# Molecular recognition of a HicB-like antitoxin by a minibinder

A helical leucine, set in a run of acidic residues, marked the binding site on the HicB-like antitoxin domain-containing protein from Lachnospiraceae. The site extended across strands bearing tyrosines, lysines and hydrophobic side chains. Every structure and binding effect described here was predicted by computation, and none was measured.

Target sequence: MTYYYPAVITKKEKGGYRVDVIDLESCYGEGADLEDALENARYAGVNWLLAESEDQADFPMQTHLDDIRLKPGQKATMLAFLMPREGWEE

Starting minibinder, 94 residues: SDEELEKLDKIQELAKNPESENFKELAKVVIELFPSKSRSFIFNIILSIMPEDSEKLEKVAKKLVEVLREMGEDKLAEELELDVEDVMEERRNQ

A model of the two together, with the target as the first chain:
């Protein structure tokens, strides 16, 4: 199963990035460069969704990129969250 | 840095208009921005372009695989092929 959610990238004043998966509560990643921040956010999102699926809860609705209101210095991108298929533990 | 964000902008622009000549440039910029050559970012770009059209997704993915092999990125190309096969199988089971 593959899920898509937008992420907001914020460049930190002292360097590095924070990436928030805005539709998933308290789901974010940070990194010294963009690659690390995005990978950490994606990893956090997969874990968030796995935990949510254990509770039988419905997943949040996806916000479209066009609907995101960005502050100065922010950027948005879509992230794909590749979930393990039934019968696979990874 | 502002350079990393500019490269991300270029990736997103190229992904919106995936012409055959643009695939080599797209792959180059992705590898420059993500030097660990993470297949997840290339795969994210493909899936975000064509989430609903499995036939178009397969066509675009095959083209990108060819470009990656031409660039000497054989491991990434093989990994991309496997990821696309998984998505195609998943979609057939719906």
């Amino acid at each position: 199963m593959t899920y898509y959610y937008p992420a907001v990238i914020t460049k930190k004043e002292k360097g590095g990035y924070r990436v928030d998966v805005i539709d998933l509560e308290s789901c974010y990643g940070e990194g010294a460069d963009l690659e690390d921040a995005l990978e950490n956010a994606r990893y956090a999102g997969v874990n968030w969704l796995l935990a949510e699926s254990e509770d039988q809860a419905d997943f949040p609705m996806q916000t479209h990129l066009d609907d995101i209101r960005l502050k100065p210095g922010q950027k948005a991108t879509m992230l794909a969250f590749l979930m393990p298929r039934e019968g696979w533990e990874e | 840095s502002d350079e990393e964000l500019e490269k991300l902008d270029k990736i997103q622009e190229l992904a919106k208009n995936p012409e055959s000549e643009n695939f080599k440039e797209l792959a180059k910029v992705v590898i420059e921005l993500f030097p660990s050559k993470s297949r997840s970012f290339i795969f994210n770009i493909i899936l975000s372009i064509m989430p609903e059209d499995s036939e178009k997704l397969e066509k675009v993915a095959k083209k990108l695989v060819e470009v990656l092999r031409e660039m000497g990125e054989d491991k990434l190309a093989e990994e991309l092929e496997l990821d696309v096969e998984d998505v195609m199988e998943e979609r057939r089971n719906q």

The binder's first helix lay against target K11, Y17, L34 and K75. The loop after its second helix met target E35, and its third helix covered target L38, Y4 and the strand from M78 to L82. Each step mutated the baseline, the best binder so far.

## Step 1: E4->Q, F34->R, D86->P

Together, E4->Q, F34->R and D86->P were strongly disfavored by the calculation, which found no reliable complex. Binder E4 had hydrogen-bonded to target Y17, and binder F34 had rested on target E35 and L38. Losing that aromatic packing, or putting proline into the fifth helix, could each have been responsible.

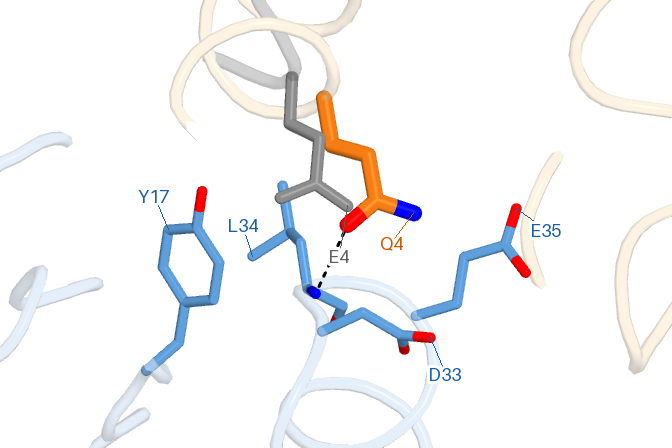
E4->Q near target Y17, D33, L34 and E35, with the old side chain gray, the new one orange and target residues blue. In every panel, a dashed line is a polar contact in that particular model; the discussion ignores those that don't recur across predictions.

## Step 2: F34->I, E89->Q

The calculation strongly disfavored F34->I with E89->Q, and the binding mode became uncertain. Binder E89 had no steady target contact, so suspicion fell on the loop, where branched isoleucine may have been a poor substitute for a flat ring against target L38.

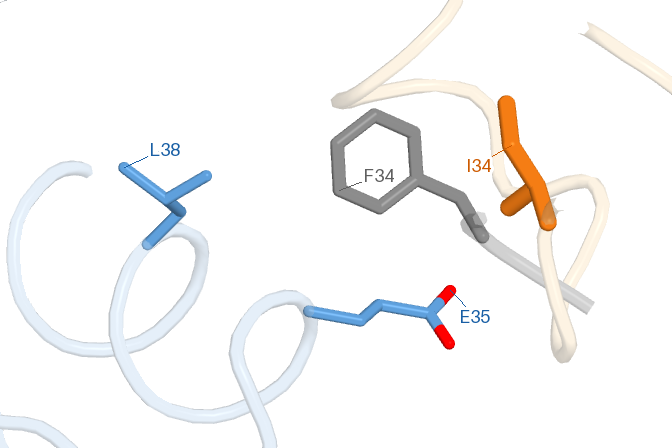
F34->I overlaid on the earlier pose, beside target E35 and L38.

## Step 3: Q12->L, F41->E, E90->M

Combining Q12->L, F41->E and E90->M was heavily disfavored, leaving no dependable placement. Binder Q12 and E90 had hydrogen-bonded to the backbone of target A76 and M1, respectively, which their replacements' side chains could not do. Glutamate also put a charge where binder F41 had covered target L38. These liabilities could not be separated.

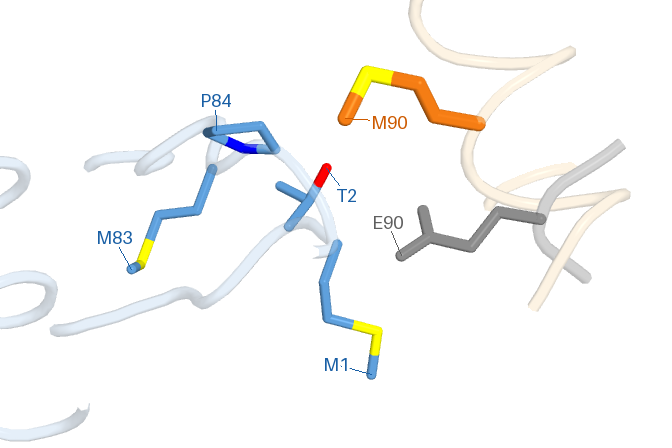
E90->M near target M1, T2, M83 and P84.

## Step 4: F34->W, D86->N

F34->W with D86->N was strongly disfavored, again without a credible complex. Binder D86 had made no lasting contact, and tryptophan may have been too large against target E35 and L38. All three replacements of F34 suggested a shape-sensitive position, although none was tested alone.

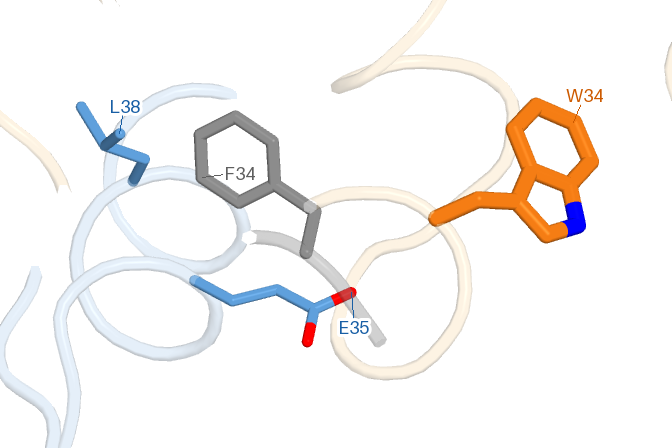
F34->W superimposed on the earlier pose, with target E35 and L38.

## Step 5: S48->T, E73->K

The calculation favored S48->T with E73->K, and both entered the baseline. In the third helix, binder S48 had touched only target M78, whereas threonine also reached Y4, L79 and A80. Its added methyl group plausibly filled space on this hydrophobic surface. Binder residue 73 stayed clear of the target, though its charge reversal may have contributed.

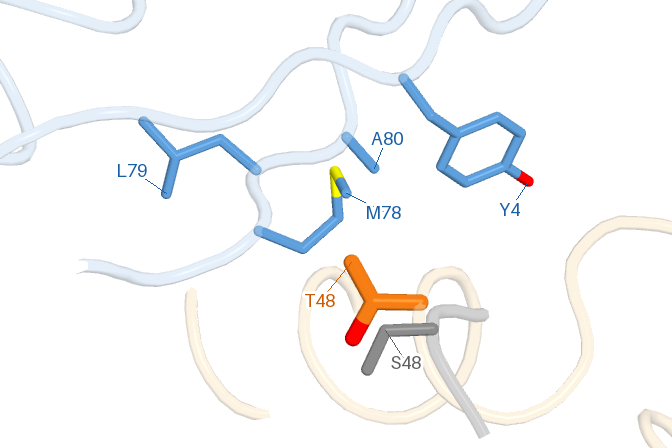
S48->T against target Y4, M78, L79 and A80.

## Step 6: E4->D, L47->F

E4->D paired with L47->F was disfavored. The shorter acid still touched target L34 but lost the hydrogen bonds to Y17 and the L34 backbone. Binder F47 kept target Y4 while giving up A80 and L82, and neighboring T48 also lost packing. Insufficient reach and awkward bulk were both possible causes.

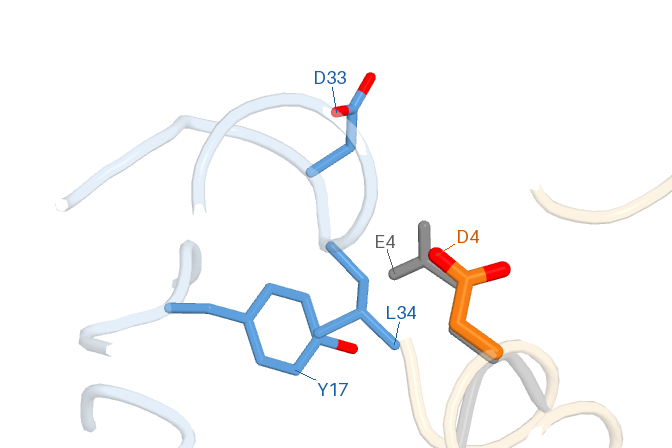
E4->D beside target Y17, D33 and L34.

## Step 7: L8->F, P35->A, T48->V

Taken together, L8->F, P35->A and T48->V were strongly disfavored by the calculation. Binder F8 kept target L34 and exchanged K75 for I9 and T77. Binder V48 gained target T77 but left Y4 and A80. Binder P35 had only grazed the target, yet its replacement may have loosened the loop: nearby L33 lost target L34, and S36 lost its backbone hydrogen bond to target E35.

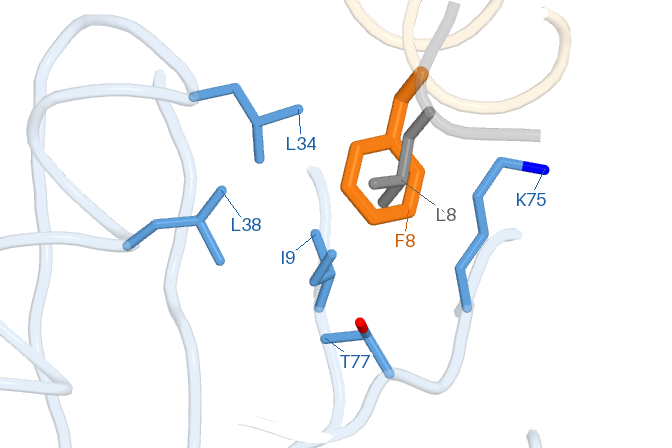
L8->F among target I9, L34, L38, K75 and T77.

## Step 8: S36->R

S36->R alone was favored and joined the baseline. The loop kept its backbone hydrogen bond to target E35, while arginine added salt bridges to target D33, E35 and D36. Binder F41 also gained packing on target E35. A long, positive side chain apparently suited this acidic cluster better than serine.

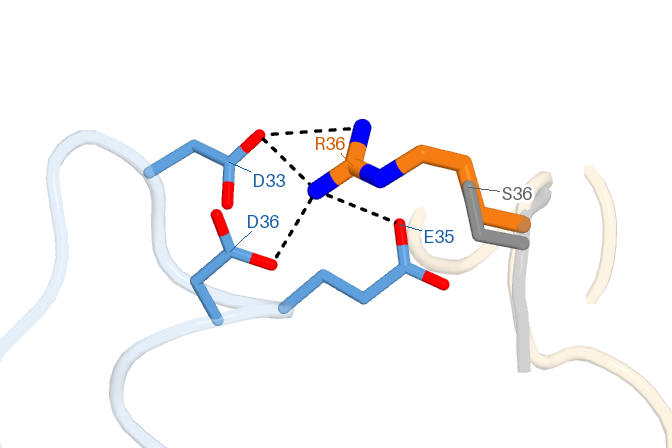
S36->R facing target D33, E35 and D36.

## Step 9: D2->L, L8->W, D9->E

The calculation weighed heavily against D2->L, L8->W and D9->E, yielding no trustworthy pose. Binder D2 and D9 had formed salt bridges with target K11 and K75, respectively. Leucine removed one charge, glutamate lengthened the other side chain, and tryptophan might have crowded target L34. No single cause was established.

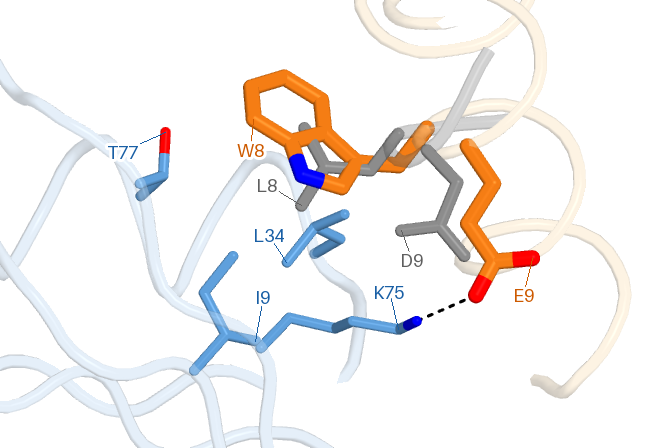
L8->W and D9->E near target I9, L34, K75 and T77.

## Step 10: N44->T

On its own, N44->T was disfavored. Binder N44 had hydrogen-bonded to the backbone of target A80. Threonine still packed on A80 but bonded to target R42 instead, and binder F41 lost target E35. Asparagine's longer amide side chain seemed better placed to satisfy the strand's backbone.

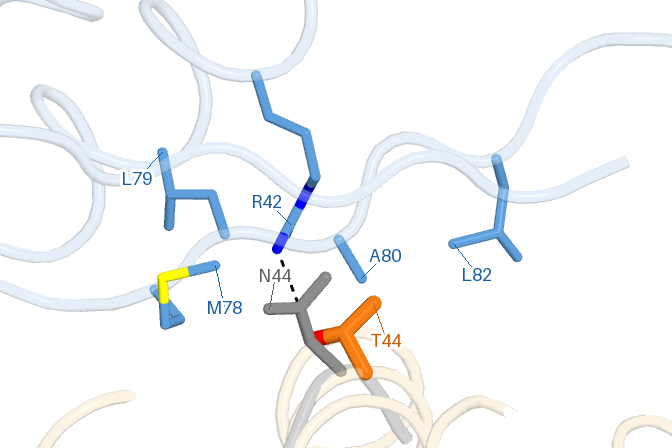
N44->T with target R42, M78, L79, A80 and L82.

## Step 11: L33->H, P35->M, T48->V

L33->H, P35->M and T48->V proved strongly disfavored, and the binder's position was unresolved. Polar histidine replaced a leucine that had packed on target L34. As in step 7, the loop proline and the hydroxyl of binder T48 were removed together, so their roles remained entangled.

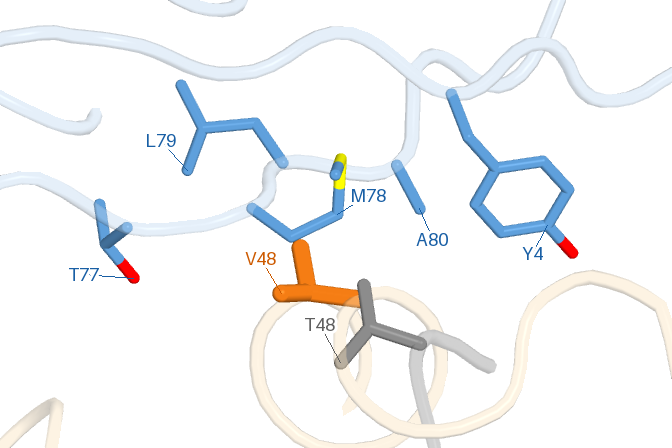
T48->V laid onto the earlier pose, near target Y4, T77, M78, L79 and A80.

## Step 12: E4->N, Q12->N, L47->F

The calculation disfavored the combination of E4->N, Q12->N and L47->F. Binder N4 kept the hydrogen bond to target Y17 and avoided a like charge near target D33, but lost target L34. The shortened N12 no longer bonded to target A76 or T77. Binder F47 again left target A80 and L82, suggesting that leucine fitted there better.

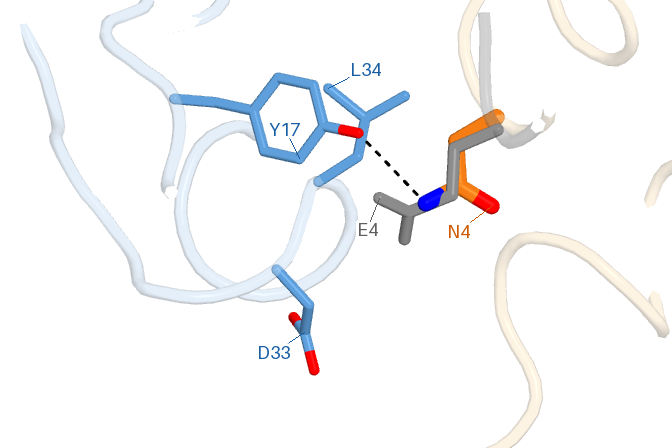
E4->N alongside target Y17, D33 and L34.

## Step 13: E3->D, L8->F, S40->T

E3->D, L8->F and S40->T were favored by the calculation, and all were carried forward. Binder F8 spanned target I9, L34, K75 and T77, where leucine had touched only L34. Binder residue 40 traded a hydrogen bond to target R42 for packing on it, while residue 3 made no steady contact. The ring's broader coverage was a plausible, unisolated source of the gain, suggesting that the penalty in step 7 came from its companions.

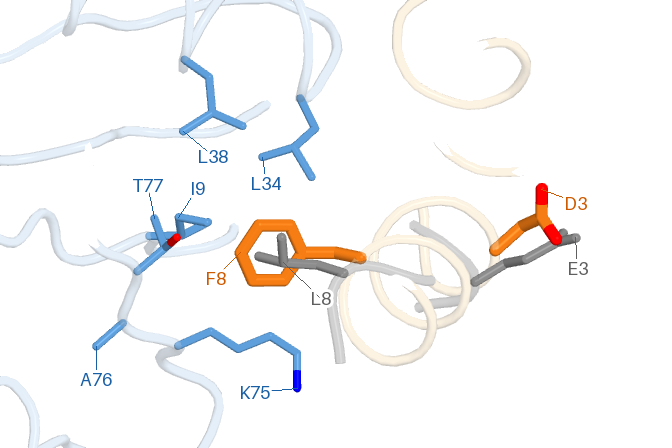
L8->F and E3->D, with target I9, L34, L38, K75, A76 and T77.

## Step 14: K37->A, L47->A

Making both K37->A and L47->A was strongly disfavored. Binder residue 37 kept its backbone hydrogen bond to target E35 but lost its packing on E39. Binder A47 merely brushed target Y4 and no longer reached A80 or L82. Either truncation could have been costly.

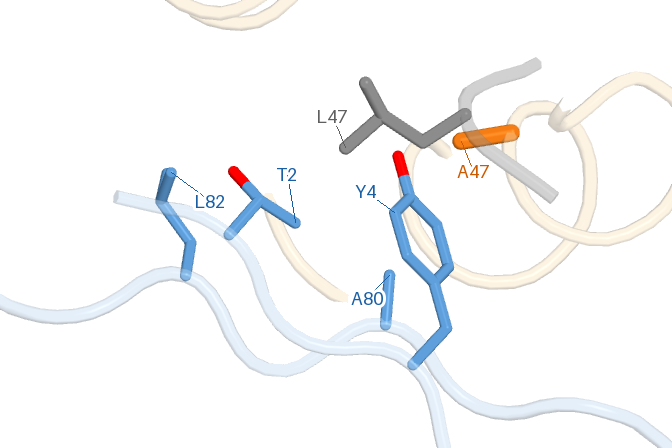
L47->A opposite target T2, Y4, A80 and L82.

## Step 15: K37->A, K59->R

The calculation also strongly disfavored K37->A with K59->R. Binder residue 59 stayed off the interface, while A37 again lost target E39. Elsewhere, binder T40 left target R42 and binder L47 left target Y4. The recurring penalty pointed toward the loop lysine.

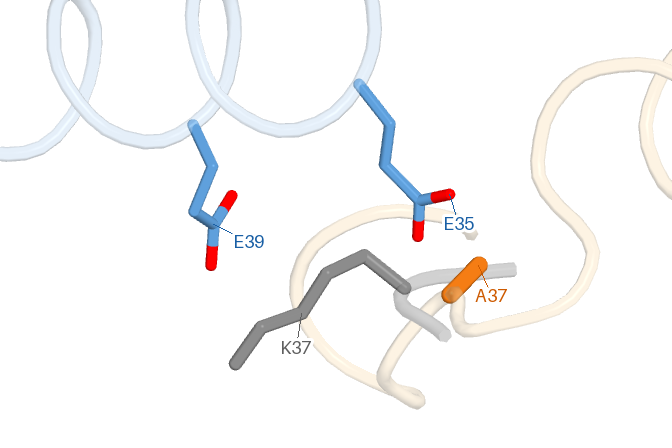
K37->A near target E35 and E39.

## Step 16: L33->R

The single mutation L33->R was strongly disfavored, and no convincing complex remained. Binder L33, in the second helix, had packed on target L34. Despite the acids nearby, this position appeared to need a hydrophobic side chain, consistent with the histidine variant in step 11.

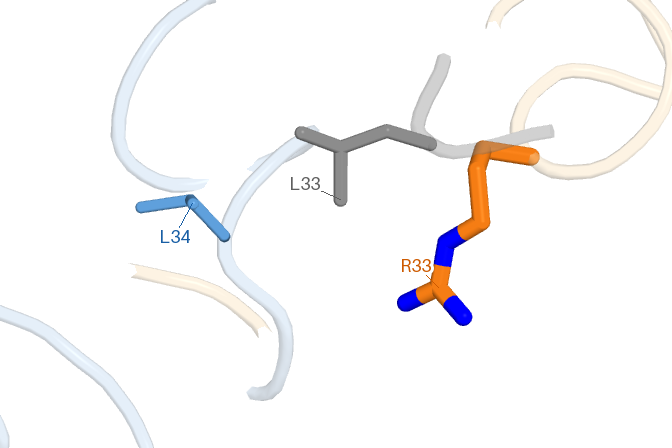
L33->R overlaid on the earlier pose, beside target L34.

## Step 17: K37->A

By itself, K37->A was strongly disfavored, enough to account for steps 14 and 15. The backbone bond to target E35 survived, but packing on target E39 disappeared, and binder F8, L47 and T48 each lost contact elsewhere. Lysine's length and positive charge probably helped seat the loop on the acidic helix, although no salt bridge was seen.

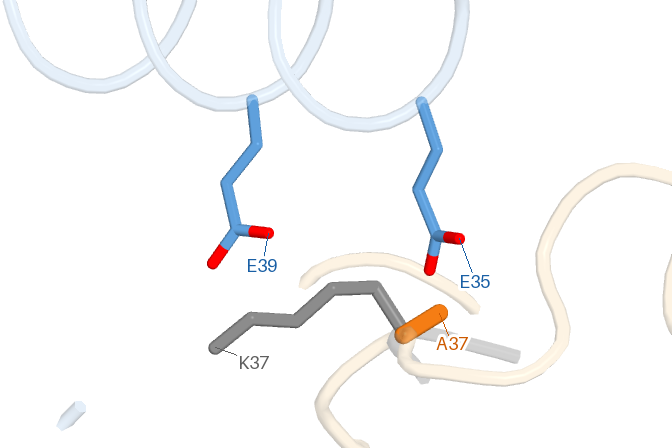
K37->A with target E35 and E39.

## Step 18: N44->T, R91->V

The calculation came down heavily against N44->T with R91->V. Binder T44 again lacked the bond to the target A80 backbone, this time packing on L79. Binder K37 also lost target E39, and binder E4 lost packing on target L34. Binder R91 had only skimmed target Y4, so its contacts did not explain why the penalty exceeded that of step 10.

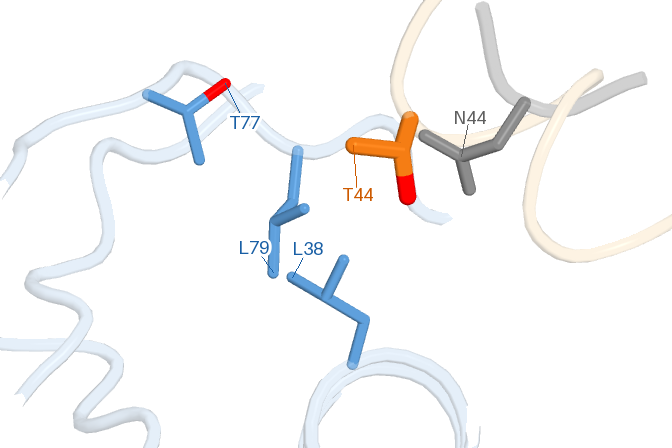
N44->T, with the old binder laid onto the new pose, near target L38, T77 and L79.

## The resulting design

The best design came from step 13 and carried E3->D, L8->F, S36->R, S40->T, S48->T and E73->K. It was strongly favored over the starting binder, with a confidently predicted interface.

Final sequence: SDDELEKFDKIQELAKNPESENFKELAKVVIELFPRKSRTFIFNIILTIMPEDSEKLEKVAKKLVEVLREMGKDKLAEELELDVEDVMEERRNQ

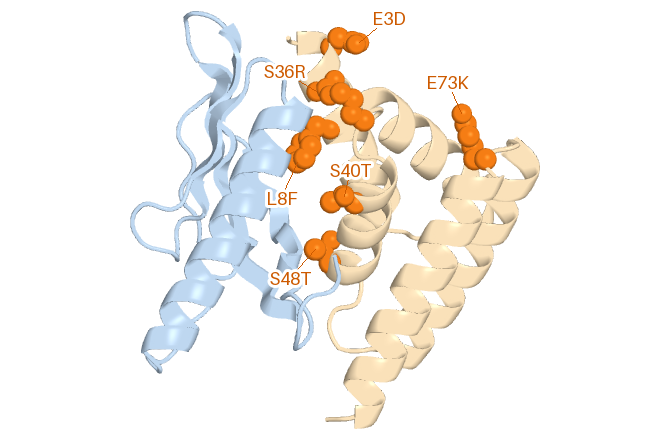
The final complex, with the target pale blue, the binder pale orange and side chains that differ from the start as orange spheres.

## What the target wanted

The clearest preferences came from single mutations. The predictions favored long, positive side chains at binder positions 36 and 37, facing the target's acidic D33, E35, D36 and E39. They also favored leucine at binder position 33 against target L34, and asparagine at 44 to bond with the target A80 backbone. Arginine at 33, alanine at 37 and threonine at 44 were substitutions to avoid.

Less certainly, combined mutations favored closely fitted packing: binder F8 across target I9, L34, K75 and T77, binder F34 and F41 on target L38, and binder L47 and T48 over target Y4 and A80. Around this packing, they favored keeping binder D2 and D9 opposite target lysines, the reach of binder E4 and Q12, and the loop's P35. Tryptophan at binder position 8 or 34, a charge at 41 and phenylalanine at 47 appeared only in designs that the calculation disfavored.